Student: The target is a DRBM domain-containing protein from Fomitopsidaceae, possibly just one domain of it: MSTNQDNKPISHWRMELNNIVQKNKALGEVKWDKDYSPHGHQGPWTAVVRINGVEYGTGQGSSKDAAREVAAKMAYEEVVRRLRGE

The starting antibody Fv is: VH: QVQLQQSGAELMKPGASVKISCKATGYTFTDYDMAWVKQRPGHGLEWIGEIDPESGSTNYNEKFKGKATFTADTSSNTAYMQLSSLTSEDSAVYYCARISDQSDSFAYWGQGTTLTVSS VL: DIQMTQTTSSLSASLGDRVTISCRASQDVDYLLNWYQQKPDGTVKLLIYYGITLQSGVPSRFSGSGSGTDYSLTISNLEQEDIATYFCQQSDSSGSTFGGGTKLEIK

A model of the two together, with the target as the first chain:
């Protein structure tokens, strides 16, 4: 189970990603690619999040928000990994 | 520096149509959706809807379907909102706002355009 | 649709005070809640997003708190420039709803 820097179970990954990046400003700016769906507004949606231009996460979901949460979770875990020197 | 510059105040008669512009500078226009917001005197803010300037795709608040029409011109980095069949209920200040890709918050706002509809 | 309620429509406070403005959503918005400042001249500025995250360039005397359906904006050490109307907003990829606003005046 992933936890944030306060050792709580994480339930909103976009918020937690922004928090950890704000506390570690040397990582750079968080930026999202435009949401993509091959079927227009019906999904599935793909989201990609970058930090300082480098892809940190990608995700898919039935909605834009669901896809963004998956991508943010991956990015958060990658940030944690890099902060630990892994 | 991100800036949204809106067209000037409008005085219109009932039944007419008006087109309000929002020119964007300081960022890549097609990277962010643009929202439109209505504020009547003594009332709160109402989200009218939004446009993706890259695809032209729109999402309207049901209350404004048939009233508002959004377009975007990527050659001039300008978003437009047309309001049709004007009534006194359309008298308000109208804002454009750039939508954050992170939180769907409206991070940057235009200065507002006052529309007065009077007979 | 989600209803956003700011029960207090206006507030008076003194310079240096700590002020808290409340916002309630009709259903759980899971931190998809933002706070805005509208100055008397009509200028609108984002203060807080994701319920608690301070927007870049906003003074640290502003803070957001809450979860679920109940959120608050706190202004510590109130300053003259904080005369404004404050709005909460629920916003996601499908749409947006604003609270009715809380007008802050300084005695």
């Amino acid at each position: 189970m992933s936890t944030n820097q306060d050792n709580k179970p994480i339930s909103h990954w976009r918020m937690e990603l922004n928090n950890i990046v704000q506390k570690n400003k040397a990582l750079g700016e968080v930026k999202w690619d435009k949401d993509y769906s091959p079927h227009g507004h019906q999904g599935p949606w793909t989201a990609v999040v970058r930090i300082n231009g480098v892809e940190y996460g990608t995700g898919q979901g039935s909605s834009k928000d669901a896809a963004r949460e998956v991508a943010a979770k991956m990015a958060y875990e990658e940030v944690v990994r890099r902060l630990r020197g892994e | 520096q991100v800036q949204l510059q809106q067209s000037g105040a409008e005085l219109m008669k009932p039944g007419a149509s008006v087109k309000i512009s929002c020119k964007a500078t300081g960022y890549t226009f097609t990277d962010y959706d643009m929202a439109w917001v209505k504020q009547r005197p003594g009332h709160g803010l109402e989200w009218i809807g939004e446009i993706d300037p890259e695809s032209g795709s729109t999402n309207y608040n049901e209350k404004f379907k048939g009233k508002a029409t959004f377009t975007a011109d990527t050659s001039s980095n300008t978003a437009y909102m047309q309001l049709s069949s004007l009534t006194s209920e359309d008298s308000a200040v109208y804002y454009c706002a750039r939508i954050s890709d992170q939180s769907d918050s409206f991070a940057y706002w235009g200065q507002g355009t006052t529309l007065t509809v009077s007979s | 649709d989600i209803q956003m309620t700011q029960t207090t429509s206006s507030l008076s406070a003194s310079l240096g005070d700590r002020v808290t403005i409340s916002c309630r959503a009709s259903q759980d918005v899971d931190y998809l809640l933002n706070w805005y400042q509208q100055k008397p001249d009509g200028t609108v500025k984002l203060l807080i997003y994701y319920g608690i995250t301070l927007q870049s360039g906003v003074p640290s005397r502003f803070s957001g708190s809450g979860s679920g359906t109940d959120y608050s904006l706190t202004i510590s050490n109130l300053e003259q420039e904080d005369i404004a109307t404050y709005f909460c907003q629920q916003s996601d990829s499908s749409g947006s709803t604003f609270g009715g606003g809380t007008k802050l005046e300084i005695k």

Where does it sit?

Tutor: Across helical residues including Arg14, Met15, Asn18, Lys64, Asp65 and Arg68, a strand carrying Trp32, and loops bearing His12, Lys34 and His41. Antibody residues are marked HC (heavy chain) or LC (light chain) and numbered sequentially along each chain; unmarked residues are the target's. All structures and outcomes here are computed, not measured. Each variant is compared with the baseline, the best design so far.

Student: What do HC Thr30Tyr, Asp52Met and Glu54Gln do together? All three original residues meet Lys34, by a backbone hydrogen bond, a salt bridge and a light touch, respectively.

Tutor: The variant is predicted to be harmful. HC Tyr30 finds no lasting contact, HC Met52 grazes Trp45 and Lys64, and HC Gln54 only brushes Lys34. Removing two acids near a lysine probably matters, though no edit is isolated.

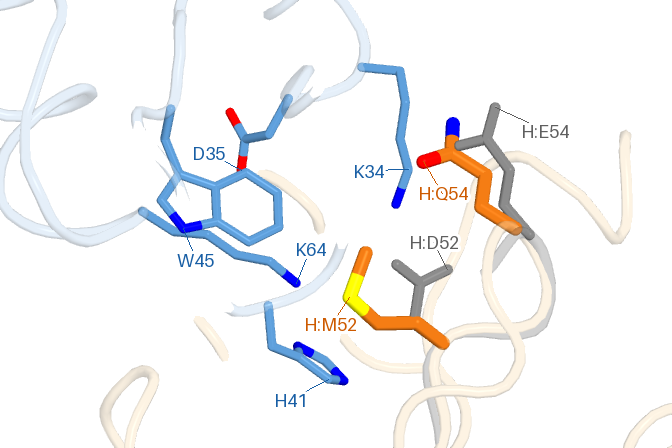
HC Asp52Met and Glu54Gln near Lys34, Trp45 and Lys64, with old side chains gray (overlaid on the new pose), new ones orange and target residues blue. Only one of the repeated predictions is pictured each time, with dashes for its possible hydrogen bonds; the discussion ignores those that don't recur across predictions.

Student: And HC Asp31Gly with LC Asp30Ser and Ser93Gly? HC Asp31 pairs with Lys31, LC Asp30 grazes Ser11 and His12, and LC Ser93 rests on Lys64 and hydrogen-bonds to Asp65.

Tutor: Computed binding goes down. All three replacements make only faint contact. HC Asp33 gains a salt bridge to Lys64, but that apparently cannot offset the lost polar bonds.

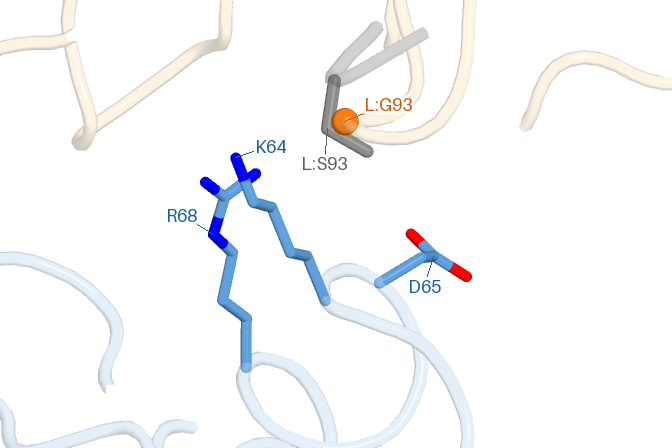
LC Ser93Gly beside Lys64, Asp65 and Arg68.

Student: What about HC Asp101Thr with LC Leu32Val and Asp92Glu? HC Asp101 lies against Trp32 and bonds to its backbone, LC Leu32 skims Arg14, and LC Asp92 sits near the like-charged Asp65.

Tutor: Together they are predicted to be neutral. The pose shifts, HC Thr101 keeps the Trp32 bond and adds neighboring contacts, LC Val32 meets Asp65, and LC Glu92 has no stable partner. HC Asp33 loses Lys34, so gains and losses may cancel.

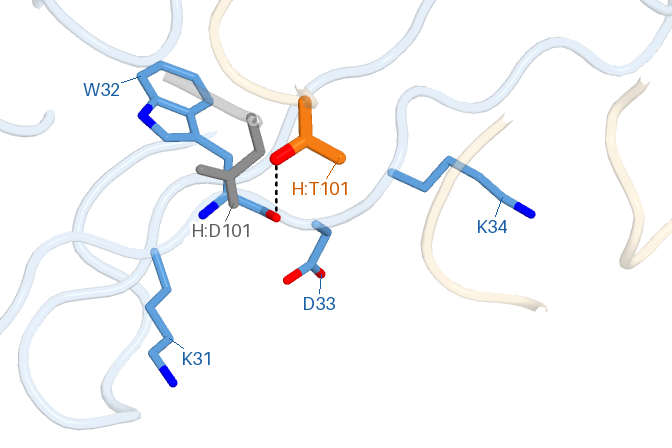
HC Asp101Thr beside Lys31, Trp32, Asp33 and Lys34.

Student: LC Thr53 lightly touches Met15, Asn19 and Gln22. How does LC Thr53Ser fare?

Tutor: It is predicted to be beneficial and becomes the baseline. The serine hydrogen-bonds to Asn18. Dropping threonine's methyl may let this polar side chain sit more comfortably against the helix.

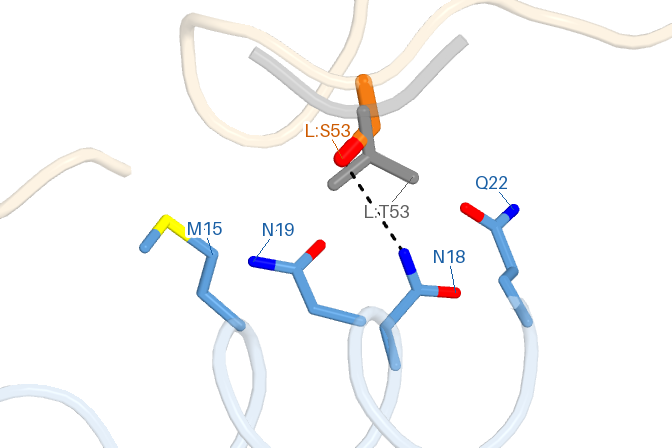
LC Thr53Ser among Met15, Asn18, Asn19 and Gln22.

Student: HC Gln102 hydrogen-bonds to Asn18 and presses against both it and Trp32. What happens with HC Gln102Val?

Tutor: That edit is expected to hurt. Valine only grazes Asn18, Val30 and Trp32, probably because it lacks glutamine's reach and polar tip.

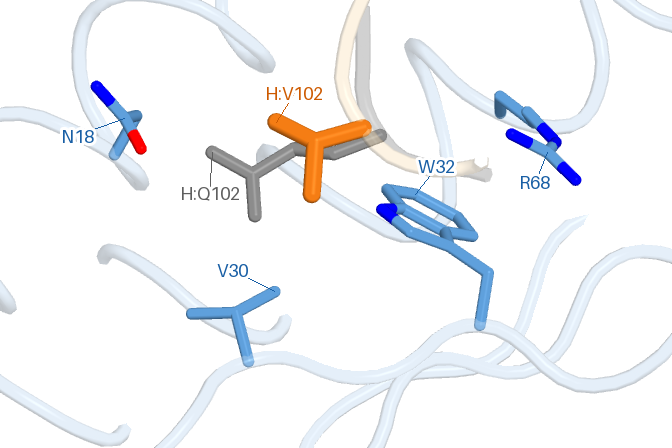
HC Gln102Val near Asn18, Val30 and Trp32.

Student: And HC Asp104Glu? In this baseline, the aspartate sits close to another acid, Asp65.

Tutor: Computed binding stays about level, so the baseline stands. The longer glutamate forms a salt bridge with Arg68. Elsewhere, some charge pairs form while others break and HC Asp101 loses its Trp32 bond, which may offset the gain.

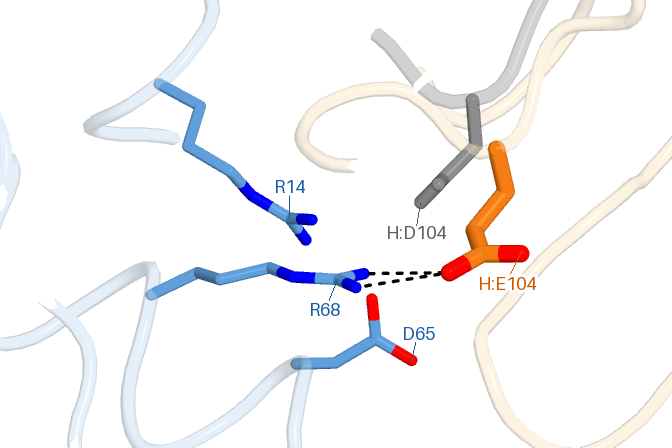
HC Asp104Glu near Arg14, Asp65 and Arg68.

Student: HC Ser57 hydrogen-bonds to His41. What does HC Ser57Gln do?

Tutor: It is predicted to be harmless, with no gain worth keeping. Glutamine retains the bond and also leans on His41, so extra contact alone seems to add little here.

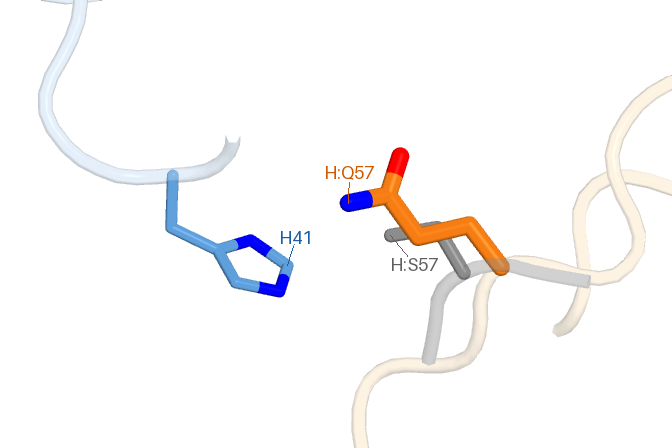
HC Ser57Gln beside His41.

Student: What about HC Asp33Glu, where the aspartate forms a salt bridge with Lys34?

Tutor: This is predicted to be neutral and is not kept. The glutamate has no consistent partner, but HC Glu54 now pairs with Lys34, plausibly standing in for it.

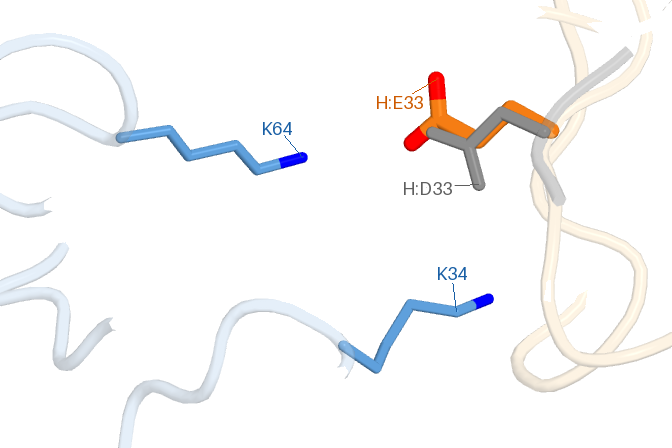
HC Asp33Glu near Lys34 and Lys64.

Student: Suppose HC Gln102Glu, HC Asp104Glu and LC Ser93Asp come together. The old residues meet Asn18 and Trp32, sit near Asp65, and contact Lys64 and Asp65, respectively.

Tutor: Computed binding goes up sharply, and all three enter the baseline. In a shifted pose, HC Glu102 keeps Asn18 and Trp32 while its backbone bonds to Arg14. HC Glu104 pairs with Arg68, and LC Asp93 lies against Ser63 and Lys64, though near Asp65. Added negative charge may suit this basic patch. HC Asp104Glu was neutral alone, so the gain seems to need one or both of the other edits.

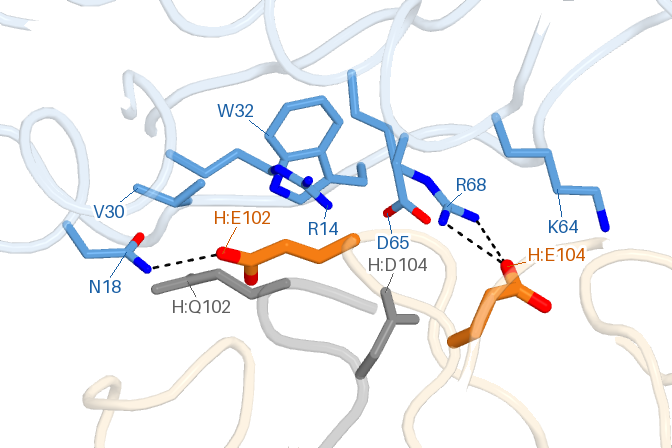
HC Gln102Glu and Asp104Glu among Arg14, Asn18, Trp32 and Arg68.

Student: How about HC Tyr32Arg, Ser57Arg and Phe106Leu? HC Tyr32 brushes Lys34, HC Ser57 makes a backbone hydrogen bond with His41, and HC Phe106 has no regular target contact.

Tutor: The trio is predicted to be helpful and is carried forward. The pose moves again. HC Arg32 bonds to the Trp32 backbone, HC Arg57 rests on His41, and HC Leu106 stays out of contact. HC Asp101 and Glu102 also gain backbone bonds with Trp32. A firmer hold on that strand may explain the result, but no single edit can be credited.

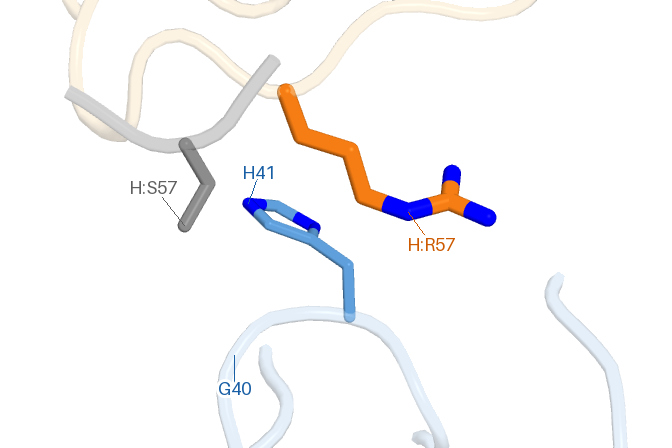
HC Ser57Arg beside Gly40 and His41.

Student: HC Glu104 now forms salt bridges with both Arg14 and Arg68, while lying near Asp65. What does HC Glu104Ile do?

Tutor: It is predicted to be deleterious. Isoleucine only skims Asp65 and Arg68, and several light-chain contacts disappear. Pairing with the arginines is probably worth more than escaping the nearby acid.

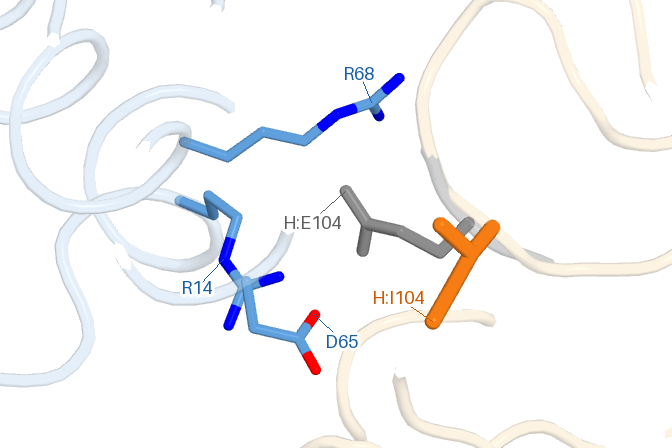
HC Glu104Ile near Arg14, Asp65 and Arg68.

Student: And HC Arg32Ile, HC Glu104Thr and LC Ser53Thr? HC Arg32 holds the Trp32 backbone, HC Glu104 holds both arginines, and LC Ser53 now only grazes Asn18, Asn19 and Gln22.

Tutor: They are expected to hurt badly. HC Ile32 loses contact, HC Thr104 merely brushes Asp65, and LC Thr53 touches the helix lightly. HC Asp101 and Glu102 lose their Trp32 bonds too. Weakening the strand and arginine contacts at once likely explains the size of the drop.

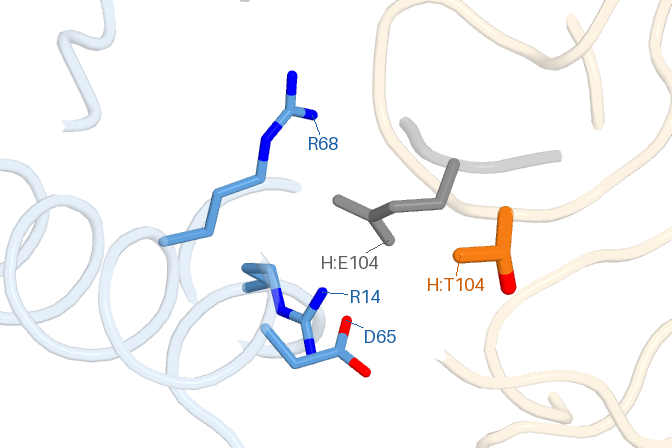
HC Glu104Thr near Arg14, Asp65 and Arg68.

Student: What of HC Glu54Gly, HC Arg57Trp and LC Tyr50Pro? HC Glu54 pairs with Lys34, HC Arg57 lies on His41, and LC Tyr50 covers Arg14, Met15 and Asn18.

Tutor: Computed binding goes down steeply. HC Trp57 still meets His41, but HC Gly54 scarcely reaches Lys34, LC Pro50 scarcely reaches Arg14, and HC Glu104 loses its Arg14 salt bridge. Losing both an acid and a broad aromatic surface is a plausible cause.

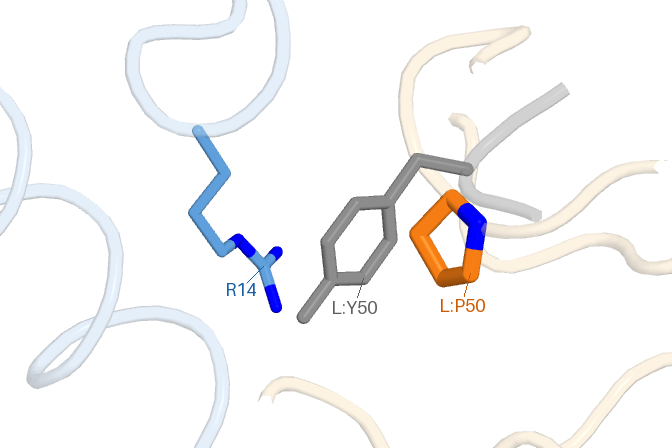
LC Tyr50Pro near Arg14, with the old binder overlaid on the new pose.

Student: LC Ser53 makes only those faint contacts with Asn18, Asn19 and Gln22. What about LC Ser53Asn?

Tutor: That is predicted to be neutral, so serine stays. Asparagine bonds to the Met15 backbone and leans on Asn18, while LC Ile52 loses Asn19, perhaps an even trade.

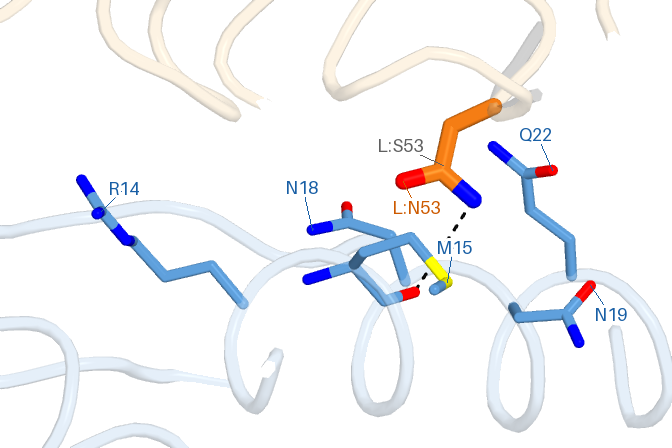
LC Ser53Asn beside Met15, Asn18 and Asn19.

Student: And LC Ser53Asp, replacing the same lightly touching serine?

Tutor: This one is predicted to be harmful. Aspartate hydrogen-bonds to Asn18, but LC Tyr49 loses its hold on that residue and LC Asp30 loses its bond to Ser11. A bond to Asn18 is evidently not enough. Since the similarly sized asparagine is tolerated, the charge may be the problem.

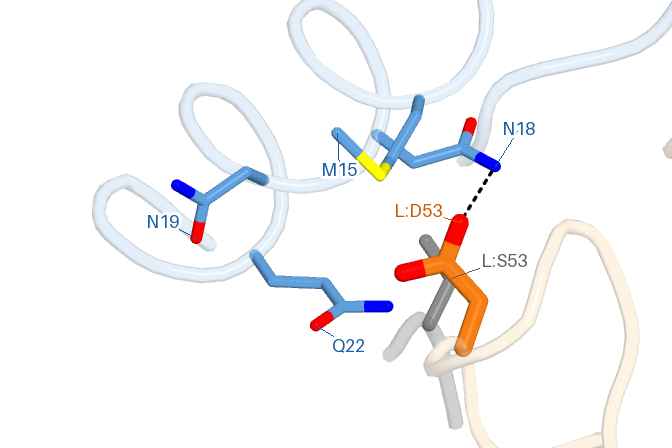
LC Ser53Asp among Met15, Asn18, Asn19 and Gln22.

Student: What happens with HC Arg32Tyr, HC Arg57Ser and LC Tyr31Asn? The arginines meet the Trp32 backbone and His41, and LC Tyr31 rests on His12 and Met15.

Tutor: The variant is predicted to be strongly deleterious. The pose shifts and the bonds to the Trp32 backbone disappear. HC Tyr32 grazes Lys34, HC Ser57 bonds to His41, and LC Asn31 only brushes His12. Undoing two accepted edits and removing an aromatic contact could both contribute.

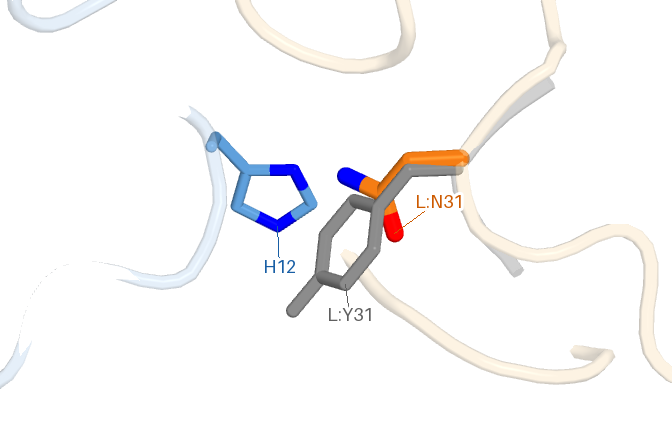
LC Tyr31Asn near His12, with the old binder overlaid on the new pose.

Student: Which design comes out best overall?

Tutor: The one carrying HC Tyr32Arg, Ser57Arg, Gln102Glu, Asp104Glu and Phe106Leu, plus LC Thr53Ser and Ser93Asp. Its computed binding is far better than the starting design's, and its interface is confidently predicted.

Its sequence is: VH: QVQLQQSGAELMKPGASVKISCKATGYTFTDRDMAWVKQRPGHGLEWIGEIDPESGRTNYNEKFKGKATFTADTSSNTAYMQLSSLTSEDSAVYYCARISDESESLAYWGQGTTLTVSS VL: DIQMTQTTSSLSASLGDRVTISCRASQDVDYLLNWYQQKPDGTVKLLIYYGISLQSGVPSRFSGSGSGTDYSLTISNLEQEDIATYFCQQSDDSGSTFGGGTKLEIK

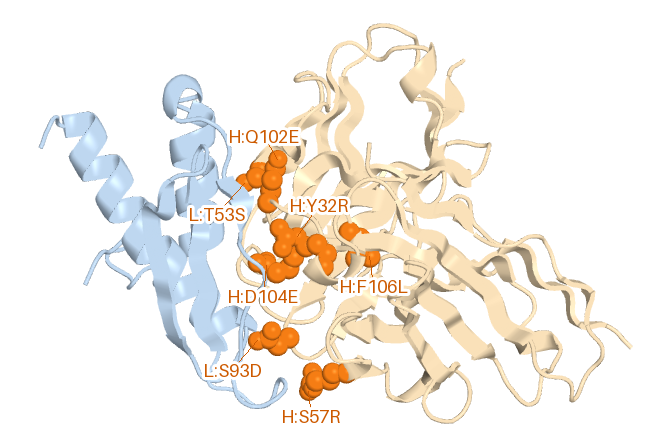
The final complex, with the target pale blue, the binder pale orange and side chains that differ from the start as orange spheres.

Student: So what does this target want from a binder?

Tutor: The predictions favor acids facing its basic residues: HC Glu104 between Arg14 and Arg68, HC Asp52 and Glu54 at Lys34, and HC Asp33 at Lys64. They favor hydrogen bonds to Trp32, from the side chain of HC Arg32 and the backbones of HC Asp101 and Glu102. LC Tyr31 and Tyr50 supply aromatic surface around Met15, while LC Asp93 fits beside Ser63 and Lys64 despite neighboring Asp65. LC position 53 does best with an uncharged serine or asparagine, and HC position 57 appears more tolerant.

The predictions disfavor valine at HC 102, isoleucine at HC 104 and aspartate at LC 53. Removing the acids around Lys34 or either of those light-chain tyrosines also looks costly, though that evidence comes only from combined edits.